Mutating a minibinder against an Escherichia WbuC family protein

The target is a WbuC family cupin fold metalloprotein from Escherichia.

Target sequence: MKDNLSFSKLISEAEINSRNRSHLNLHESFSDPIQKTLICCCSNTYIPPHYHKFAHQSELFIRLKGCFSLLIFSVDGVLTRRITIDEENPLYEIKPGVIHTVVALDRHNILLEIKRGPYVESEAKNFPDWVTLENSDNQLDLERLRTLKVGDKLS

Starting binder sequence: GDDELEKKILKQLKKIIKTWLKIQDIDEKDEDDEEEREKLYEKLRKLVKKFPKTVKNIFKLEKILSENKGFTKKQIGQVYKIIFEYNN

Computed backbone of the complex, before any changes:
């Protein structure tokens, strides 16, 4: 059965999670043509830069709580855009193939991710060679993302 | 959670998604209709700005009611409907 919506539960789960984040699907059935996922991040959550290969598949990011920096990279790892997603600017559309990540800026942050579904078997995240993958010790990687300036290379 | 509250959130989300899919349709067909795309994006922006306010009120009320043990998620949803309803 689908879990009932509880934003306070989503936050508390993120706080105790070893990766400091939690997820909750909002779609009513597995076959929903539109996948809708709440993602709760804490200030210490590390999400590696990544992209999706499917042509014409976009992601819509909607801020529900807190604040995020959205970071967009070139194929060779240069930060090309840093966009604040907050109460005043709560929406961003990410085109297919765009290398991106988010850095959560408040103690508790919730982002709604909307993607076309219902099913895309080859929708695995793709990571450029210069990306440090998620592991048990990514705090320096996160700090690098926090301080990187547009025009600088991540690696 | 509260079925009524979930339904309200999902209804607002459905409007957002419907508007976004129209924008995707223009992009996917590679049509040069910048005026229509701009109109849809402005509508989308307005819908999205309303959505976090509904969510914020939900968090505030859930905190208050959880501190006063004995409220179910259904009762919390009924309180939201009375106090923080955004229906027009």
């Amino acid at each position: 059965m689908k879990d009932n919506l509880s934003f306070s539960k989503l936050i508390s789960e993120a706080e105790i999670n070893s990766r400091n984040r939690s997820h909750l699907n909002l779609h009513e059935s597995f076959s929903d043509p539109i996948q809708k996922t709440l993602i709760c991040c804490c200030s210490n959550t590390y999400i590696p830069p990544h992209y999706h290969k499917f042509a014409h598949q976009s992601e819509l990011f909607i801020r529900l709580k807190g604040c995020f920096s959205l970071l967009i990279f070139s194929v060779d790892g240069v930060l090309t855009r840093r966009i604040t997603i907050d109460e005043e600017n709560p929406l961003y559309e990410i085109k297919p193939g765009v290398i991106h990540t988010v850095v959560a800026l408040d103690r508790h942050n919730i982002l709604l991710e909307i993607k076309r579904g219902p099913y895309v078997e080859s929708e695995a995240k793709n990571f450029p060679d210069w990306v440090t993958l998620e592991n048990s010790d990514n705090q320096l990687d996160l700090e690098r993302l926090r301080t990187l300036k547009v025009g600088d290379k991540l690696s | 959670g509260d079925d009524e509250l979930e339904k309200k959130i999902l209804k607002q989300l459905k409007k957002i998604i419907k508007t976004w899919l129209k924008i995707q349709d223009i992009d996917e067909k590679d049509e040069d209709d910048e005026e229509e795309r701009e109109k849809l994006y402005e509508k989308l922006r307005k819908l999205v700005k309303k959505f976090p306010k509904t969510v914020k009120n939900i968090f505030k009320l859930e905190k208050i009611l959880s501190e006063n043990k004995g409220f179910t998620k259904k009762q919390i949803g009924q309180v939201y409907k009375i106090i923080f309803e955004y229906n027009n």

Nothing here is measured in a laboratory: all structures and all effects on binding are computed predictions.

How does binding shift, if at all, with the V55A variant of this binder?

Result: It is predicted to shift downward. The mutation shortens a side chain in the binder's second helix. Neither version docks convincingly, so contacts cannot explain the decline. The starting design remains the incumbent, the best so far.

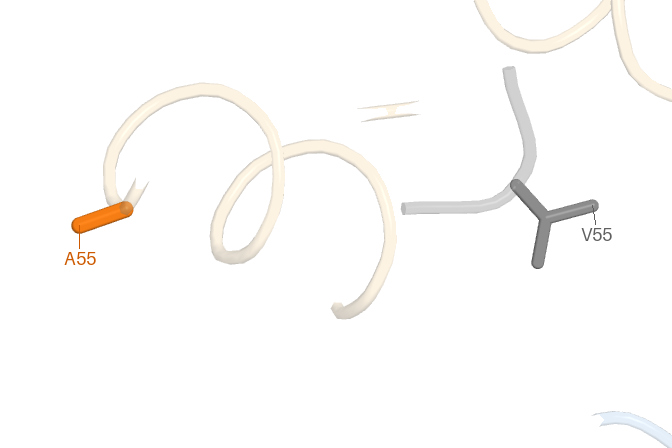
Close-up of V55A, with no target residue near enough to draw; in close-ups the old side chain is gray, the new one orange and target residues blue. Here and below, any dashes link polar atoms that lie close in one sampled model; only those that persist from model to model count as bonds in the text.

What happens to binding if I9E and K73I are introduced together?

Result: Predicted binding decreases. The binder's first helix gains a charge and its third loses one. With no reliable pose before or after, neither mutation can be singled out, and both are dropped.

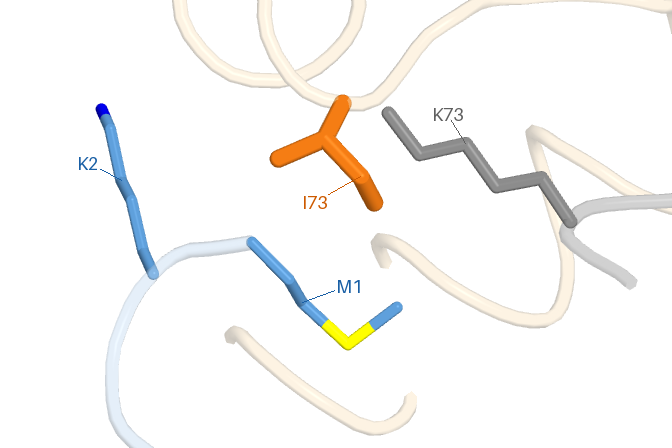
Close-up of K73I with target Met1 and Lys2.

If the incumbent acquires K73Q, which way does binding move?

Result: Probably nowhere; the prediction stays flat. Glutamine removes the charge at binder position 73 while staying polar, and forms no lasting contact with the target. The incumbent stands.

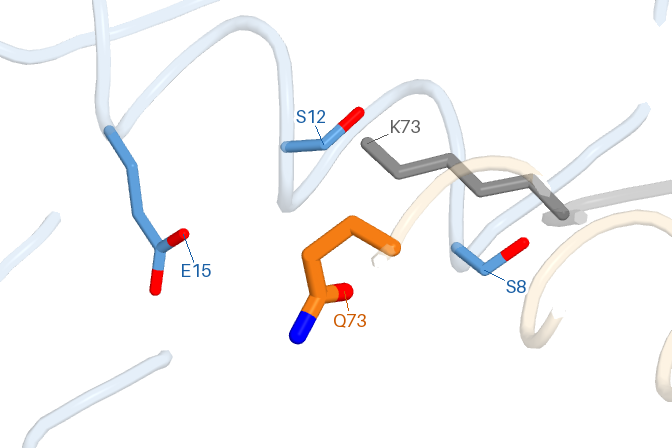
Close-up of K73Q with target Ser8, Ser12 and Glu15.

Are Y41N and F59V tolerated together without loss of affinity?

Result: No, predicted affinity falls. Both replace aromatic rings in the binder's second helix with smaller side chains. The placement on the target is still uncertain, leaving the cause open, and neither is kept.

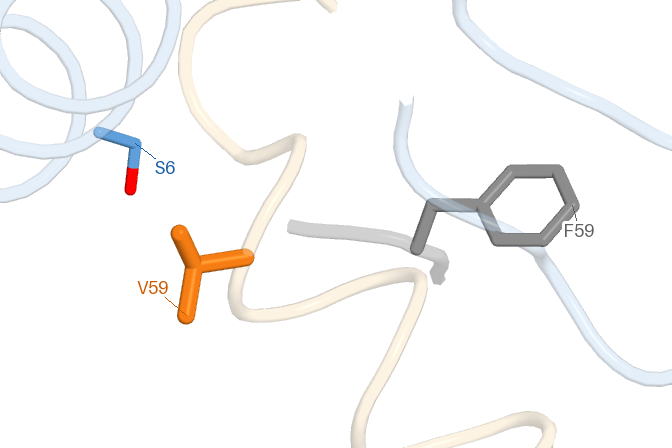
Close-up of F59V with target Ser6.

What does L13K do to the interaction with the target?

Result: It loosens the modelled interaction. Lysine puts a charge at a hydrophobic position in the binder's first helix. That position may need to be nonpolar, though there is no trustworthy pose to show it. Leu13 stays.

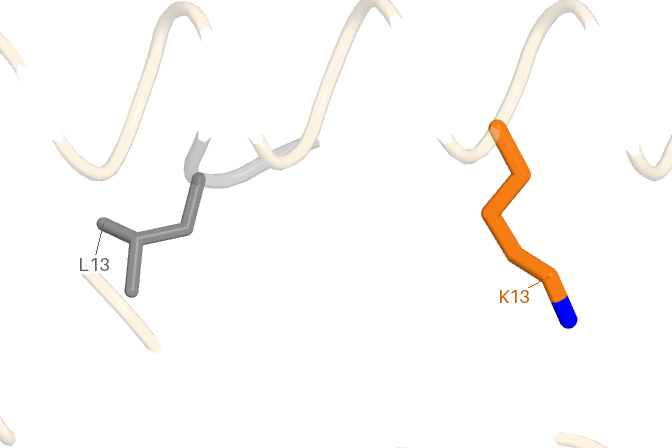
Close-up of L13K, with no target residue near enough to draw.

How does binding shift, if at all, with the L13I variant?

Result: The prediction shifts upward. Where the starting design has no settled pose, this one docks with binder Ile13 against Leu112 on a target strand. A hydrophobic partner would explain why lysine fares poorly here. Since leucine is hydrophobic too, isoleucine's advantage presumably lies in its shape, branched close to the backbone. This variant becomes the incumbent.

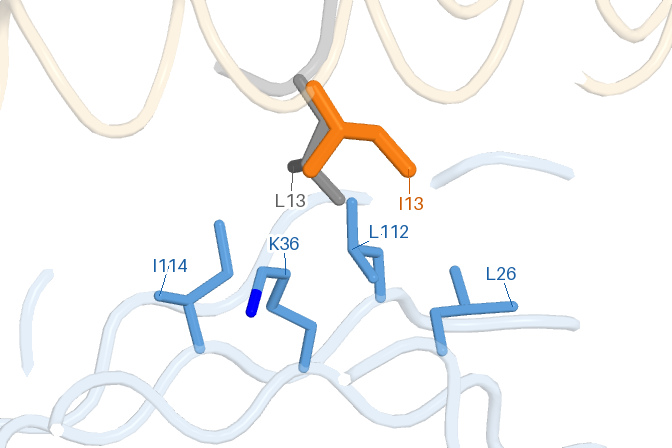
Close-up of L13I with target Leu26, Lys36, Leu112 and Ile114.

What happens to binding if I58L is introduced?

Result: Predicted binding stays put. In the binder's second helix, Ile58 rests against target Phe7, and leucine does the same. That ring seems to accept either aliphatic shape, and the incumbent keeps isoleucine.

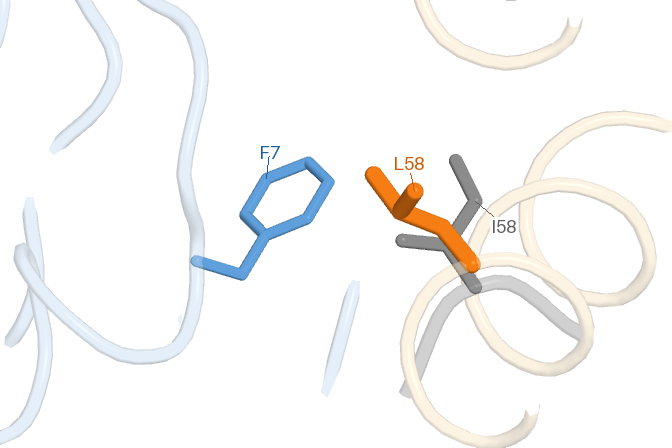
Close-up of I58L with target Phe7.

If the incumbent acquires E62M, which way does binding move?

Result: Sharply downward, by prediction. Binder Glu62, in the second helix, hydrogen-bonds to the backbone of target Ser8. Methionine cannot match a carboxylate as an acceptor for backbone NH groups, and the variant no longer docks reliably. The glutamate probably anchors this part of the interface, and it stays.

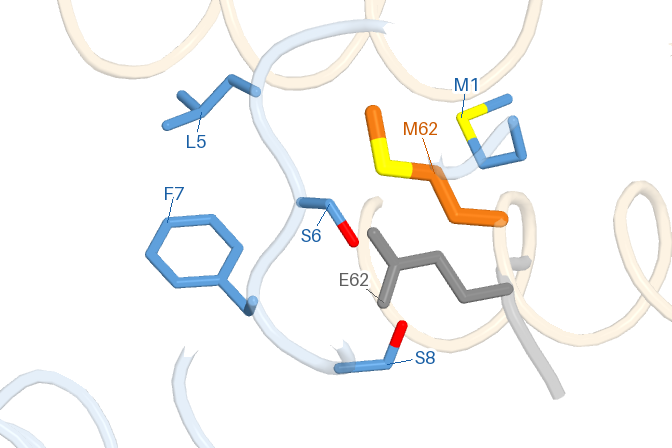
Close-up of E62M with target Leu5, Ser6, Phe7 and Ser8.

Are I58F and F59M tolerated together without loss of affinity?

Result: Yes, and predicted affinity even improves greatly. Binder Ile58 touches only target Phe7, whereas the larger Phe58 also reaches target Leu5. Next door, Met59 keeps the old phenylalanine's contacts with target Phe7 and Ile11 but gives up Lys65 and Ile110. Elsewhere, binder Ile9, Pro52 and Glu62 settle against target Phe7, Leu64 and Ser8 respectively, while binder Trp20 loses its hydrogen bond to target Glu93.

Moving the ring one position along, with a flexible methionine beside it, may enclose target Leu5 and Phe7 more snugly. Neither mutation can take the credit alone, and both enter the incumbent.

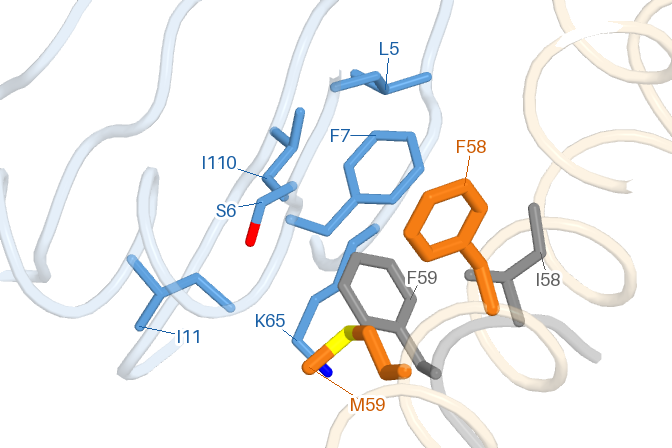
Close-up of I58F and F59M with target Leu5, Ser6, Phe7, Ile11, Lys65 and Ile110.

What does P52Q do to the interaction with the target?

Result: It tightens the modelled interaction. Pro52, in the binder's second helix, lies against target Leu64. Glutamine instead hydrogen-bonds to target Arg63 and the backbone of Glu87, and nestles against Arg63 and Pro90. Its amide can both donate and accept hydrogen bonds, which likely suits this polar spot, and removing proline may also steady the helix.

The surroundings adjust. Binder Trp20 regains its bond to target Glu93, binder Phe51 meets target Ile62, and binder Met59 trades target Ile11 for Lys65. Binder Arg45 lets go of target Glu88 and Leu91. P52Q is carried forward.

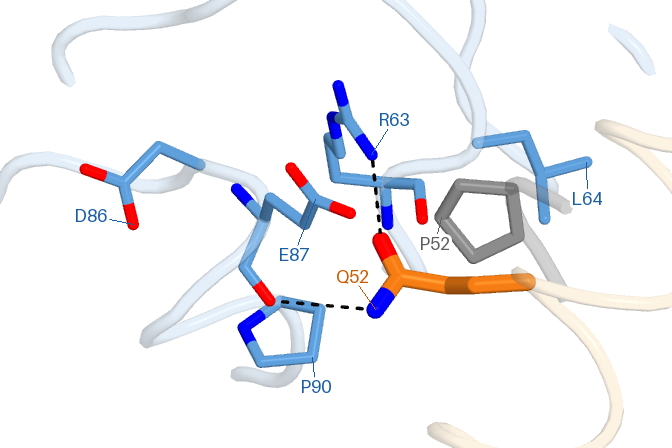
Close-up of P52Q with target Arg63, Leu64, Asp86, Glu87 and Pro90.

How does binding shift, if at all, with the Q24R variant?

Result: The prediction hardly shifts. Gln24, in the binder's first helix, hydrogen-bonds to target Ser58 and Arg116. Arginine exchanges these bonds for a salt bridge with target Glu93, but comes near the like charge of target Lys95. Binder Ile9 also slips off target Phe7. Gains and losses appear to cancel, so Gln24 stays.

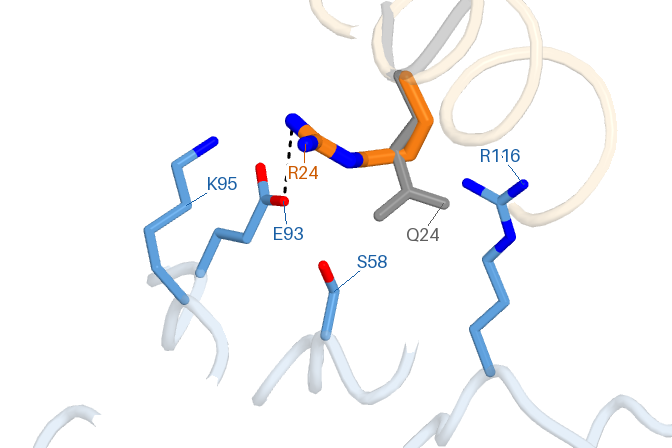
Close-up of Q24R with target Ser58, Glu93, Lys95 and Arg116.

What happens to binding if K56F is introduced?

Result: Predicted binding stays about level. Lys56, in the binder's second helix, only grazes target Glu87, and phenylalanine finds no stable partner. Binder Leu21 picks up target Arg116 and binder Arg45 bonds to the backbone of target Glu88, while binder Glu6 loses its bond to the backbone of target Leu5. Position 56 seems peripheral, and the mutation is left behind.

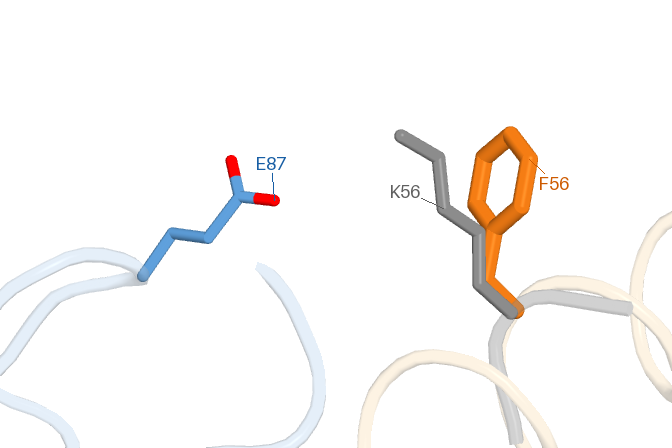
Close-up of K56F with target Glu87.

If the incumbent acquires L21V, which way does binding move?

Result: Most likely nowhere, as computed. Leu21, in the binder's first helix, leans on target Ile34, while the shorter valine just brushes Ile34 and Arg116. The fuller contact apparently adds little. The incumbent is unchanged.

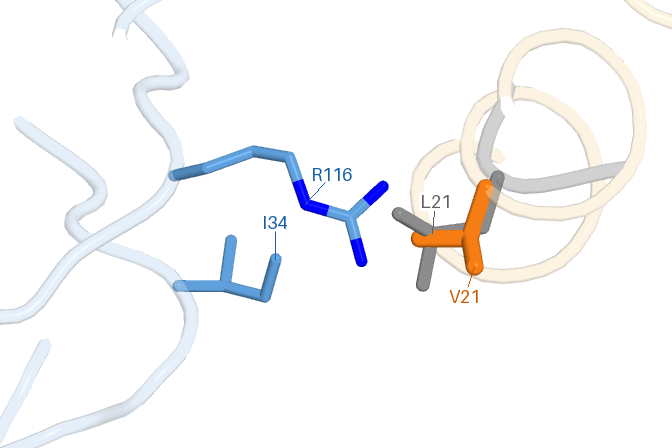
Close-up of L21V with target Ile34 and Arg116.

Is G1F tolerated without loss of affinity?

Result: Yes, with predicted affinity essentially unchanged. Neither glycine nor phenylalanine at the binder's N-terminus engages the target consistently. A large hydrophobic group has little to offer without a surface to cover, and it is not adopted.

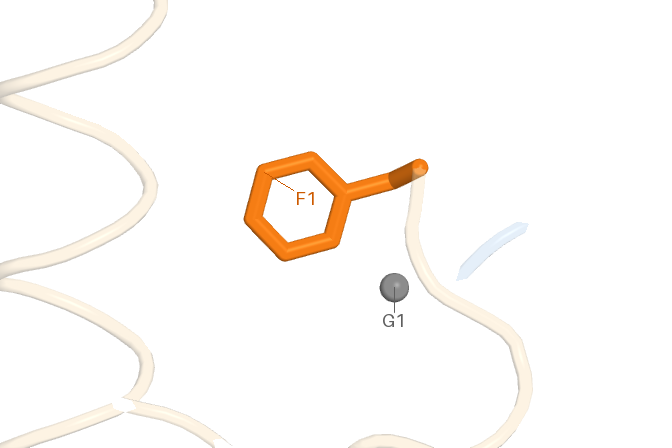
Close-up of G1F, with no target residue near enough to draw.

What does V55A do to the interaction when made in the present incumbent?

Result: Nothing notable; the modelled interaction holds. Like binder Val55, alanine touches target Phe7 and Leu64. Binder Met59 now reaches Leu64 too, and binder Leu21 meets target Arg116. The same mutation ranks lower in the starting design, so its effect depends on background; perhaps the improved neighbours now make up for the smaller side chain. Val55 is retained.

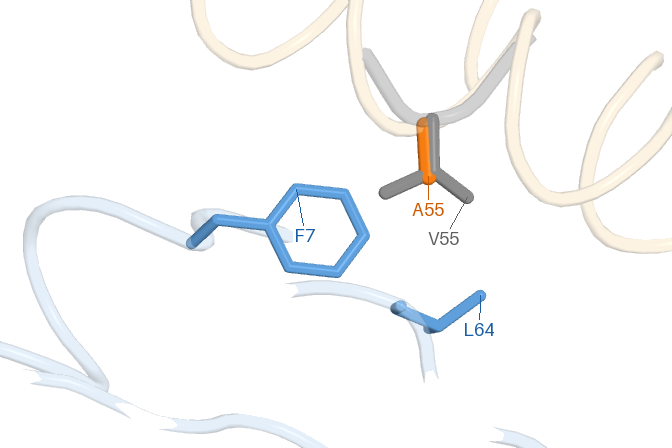
Close-up of V55A with target Phe7 and Leu64.

How does binding shift, if at all, with the R37K and F51I variant?

Result: The prediction shows no real shift. Both sit in the binder's second helix. Arg37 lies near the like charge of target Lys95, whereas lysine stays clear of the target. Phe51 covers target Ile62, Leu64 and Leu112, while isoleucine only skims the two leucines. Less repulsion may offset poorer packing, or both effects may be small. Neither mutation is kept.

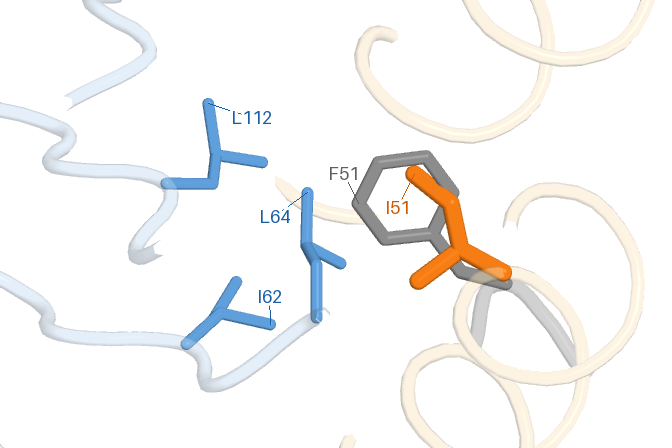
Close-up of F51I with target Ile62, Leu64 and Leu112.

What happens to binding if I17V and Q24R are introduced together?

Result: Predicted binding stays put. In the binder's first helix, Val17 keeps isoleucine's contacts with target Ile34 and Ile114 but not Lys36. Arg24 again swaps the bonds to target Ser58 and Arg116 for a salt bridge with Glu93, and binder Ile9 again leaves target Phe7. Since Q24R alone is neutral, trimming position 17 probably costs little. The incumbent stands.

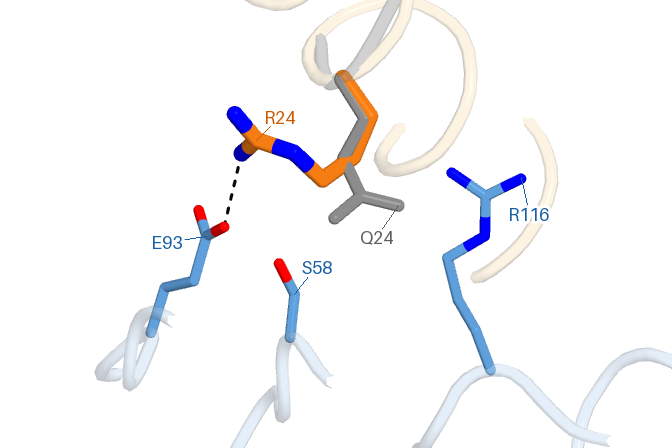
Close-up of Q24R with target Ser58, Glu93 and Arg116.

If the incumbent acquires L10M and V55A, which way does binding move?

Result: It is expected to stay flat. Leu10, in the binder's first helix, has no regular target partner, while methionine stretches to target Leu26. Binder Ala55 preserves the contacts with target Phe7 and Leu64. As V55A alone is neutral in this background, the added contact seems to be worth little, and the pair is set aside.

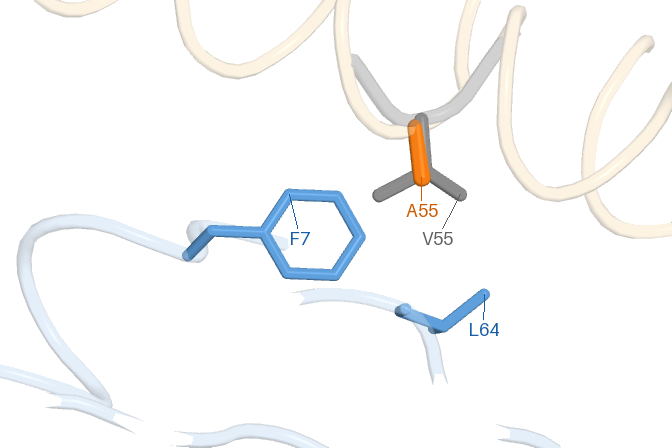
Close-up of V55A with target Phe7 and Leu64.

The best design overall carries L13I, P52Q, I58F and F59M. It has a confidently modelled interface and is predicted to bind far better than the start.

Final binder sequence: GDDELEKKILKQIKKIIKTWLKIQDIDEKDEDDEEEREKLYEKLRKLVKKFQKTVKNFMKLEKILSENKGFTKKQIGQVYKIIFEYNN

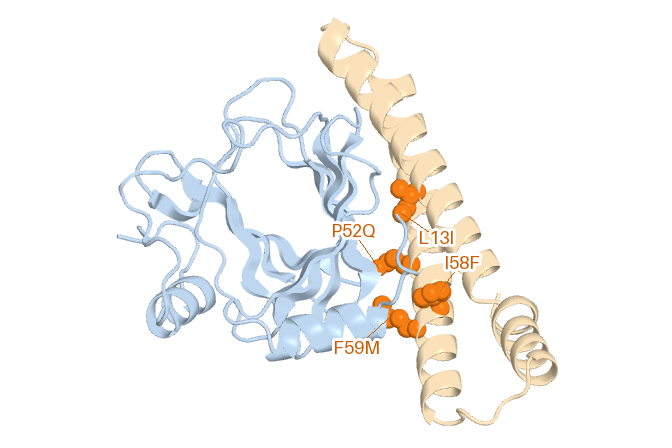
The whole final complex, with the target pale blue, the binder pale orange and side chains that differ from the start as orange spheres.

The predictions favor a binder that lays hydrophobic side chains from two helices over two parts of this target. Around target Leu5 and Phe7, these are binder Ile9, Val55 and the pair Phe58 and Met59. On the target's strands, they include binder Ile13 against Leu112, Ile17 against Ile34 and Ile114, Phe51 against Ile62 and Leu64, and Trp20 across Leu60 and Ile114, with a hydrogen bond to Glu93. Mutations at positions 9 and 20 are never tried alone, so the roles of those residues rest on modelled contacts.

The predictions also favor well-placed polar groups: a carboxylate at binder position 62 for the backbone of target Phe7 and Ser8, and an amide at position 52 for target Arg63 and the backbone of Glu87. Position 24 accepts glutamine or arginine, and the improved design tolerates smaller hydrophobic residues in the variants tried at 17, 21, 51 and 55. The choices to avoid are lysine at 13, proline at 52 and, above all, methionine in place of Glu62, while aromatic bulk at 1 or 56 brings no predicted gain.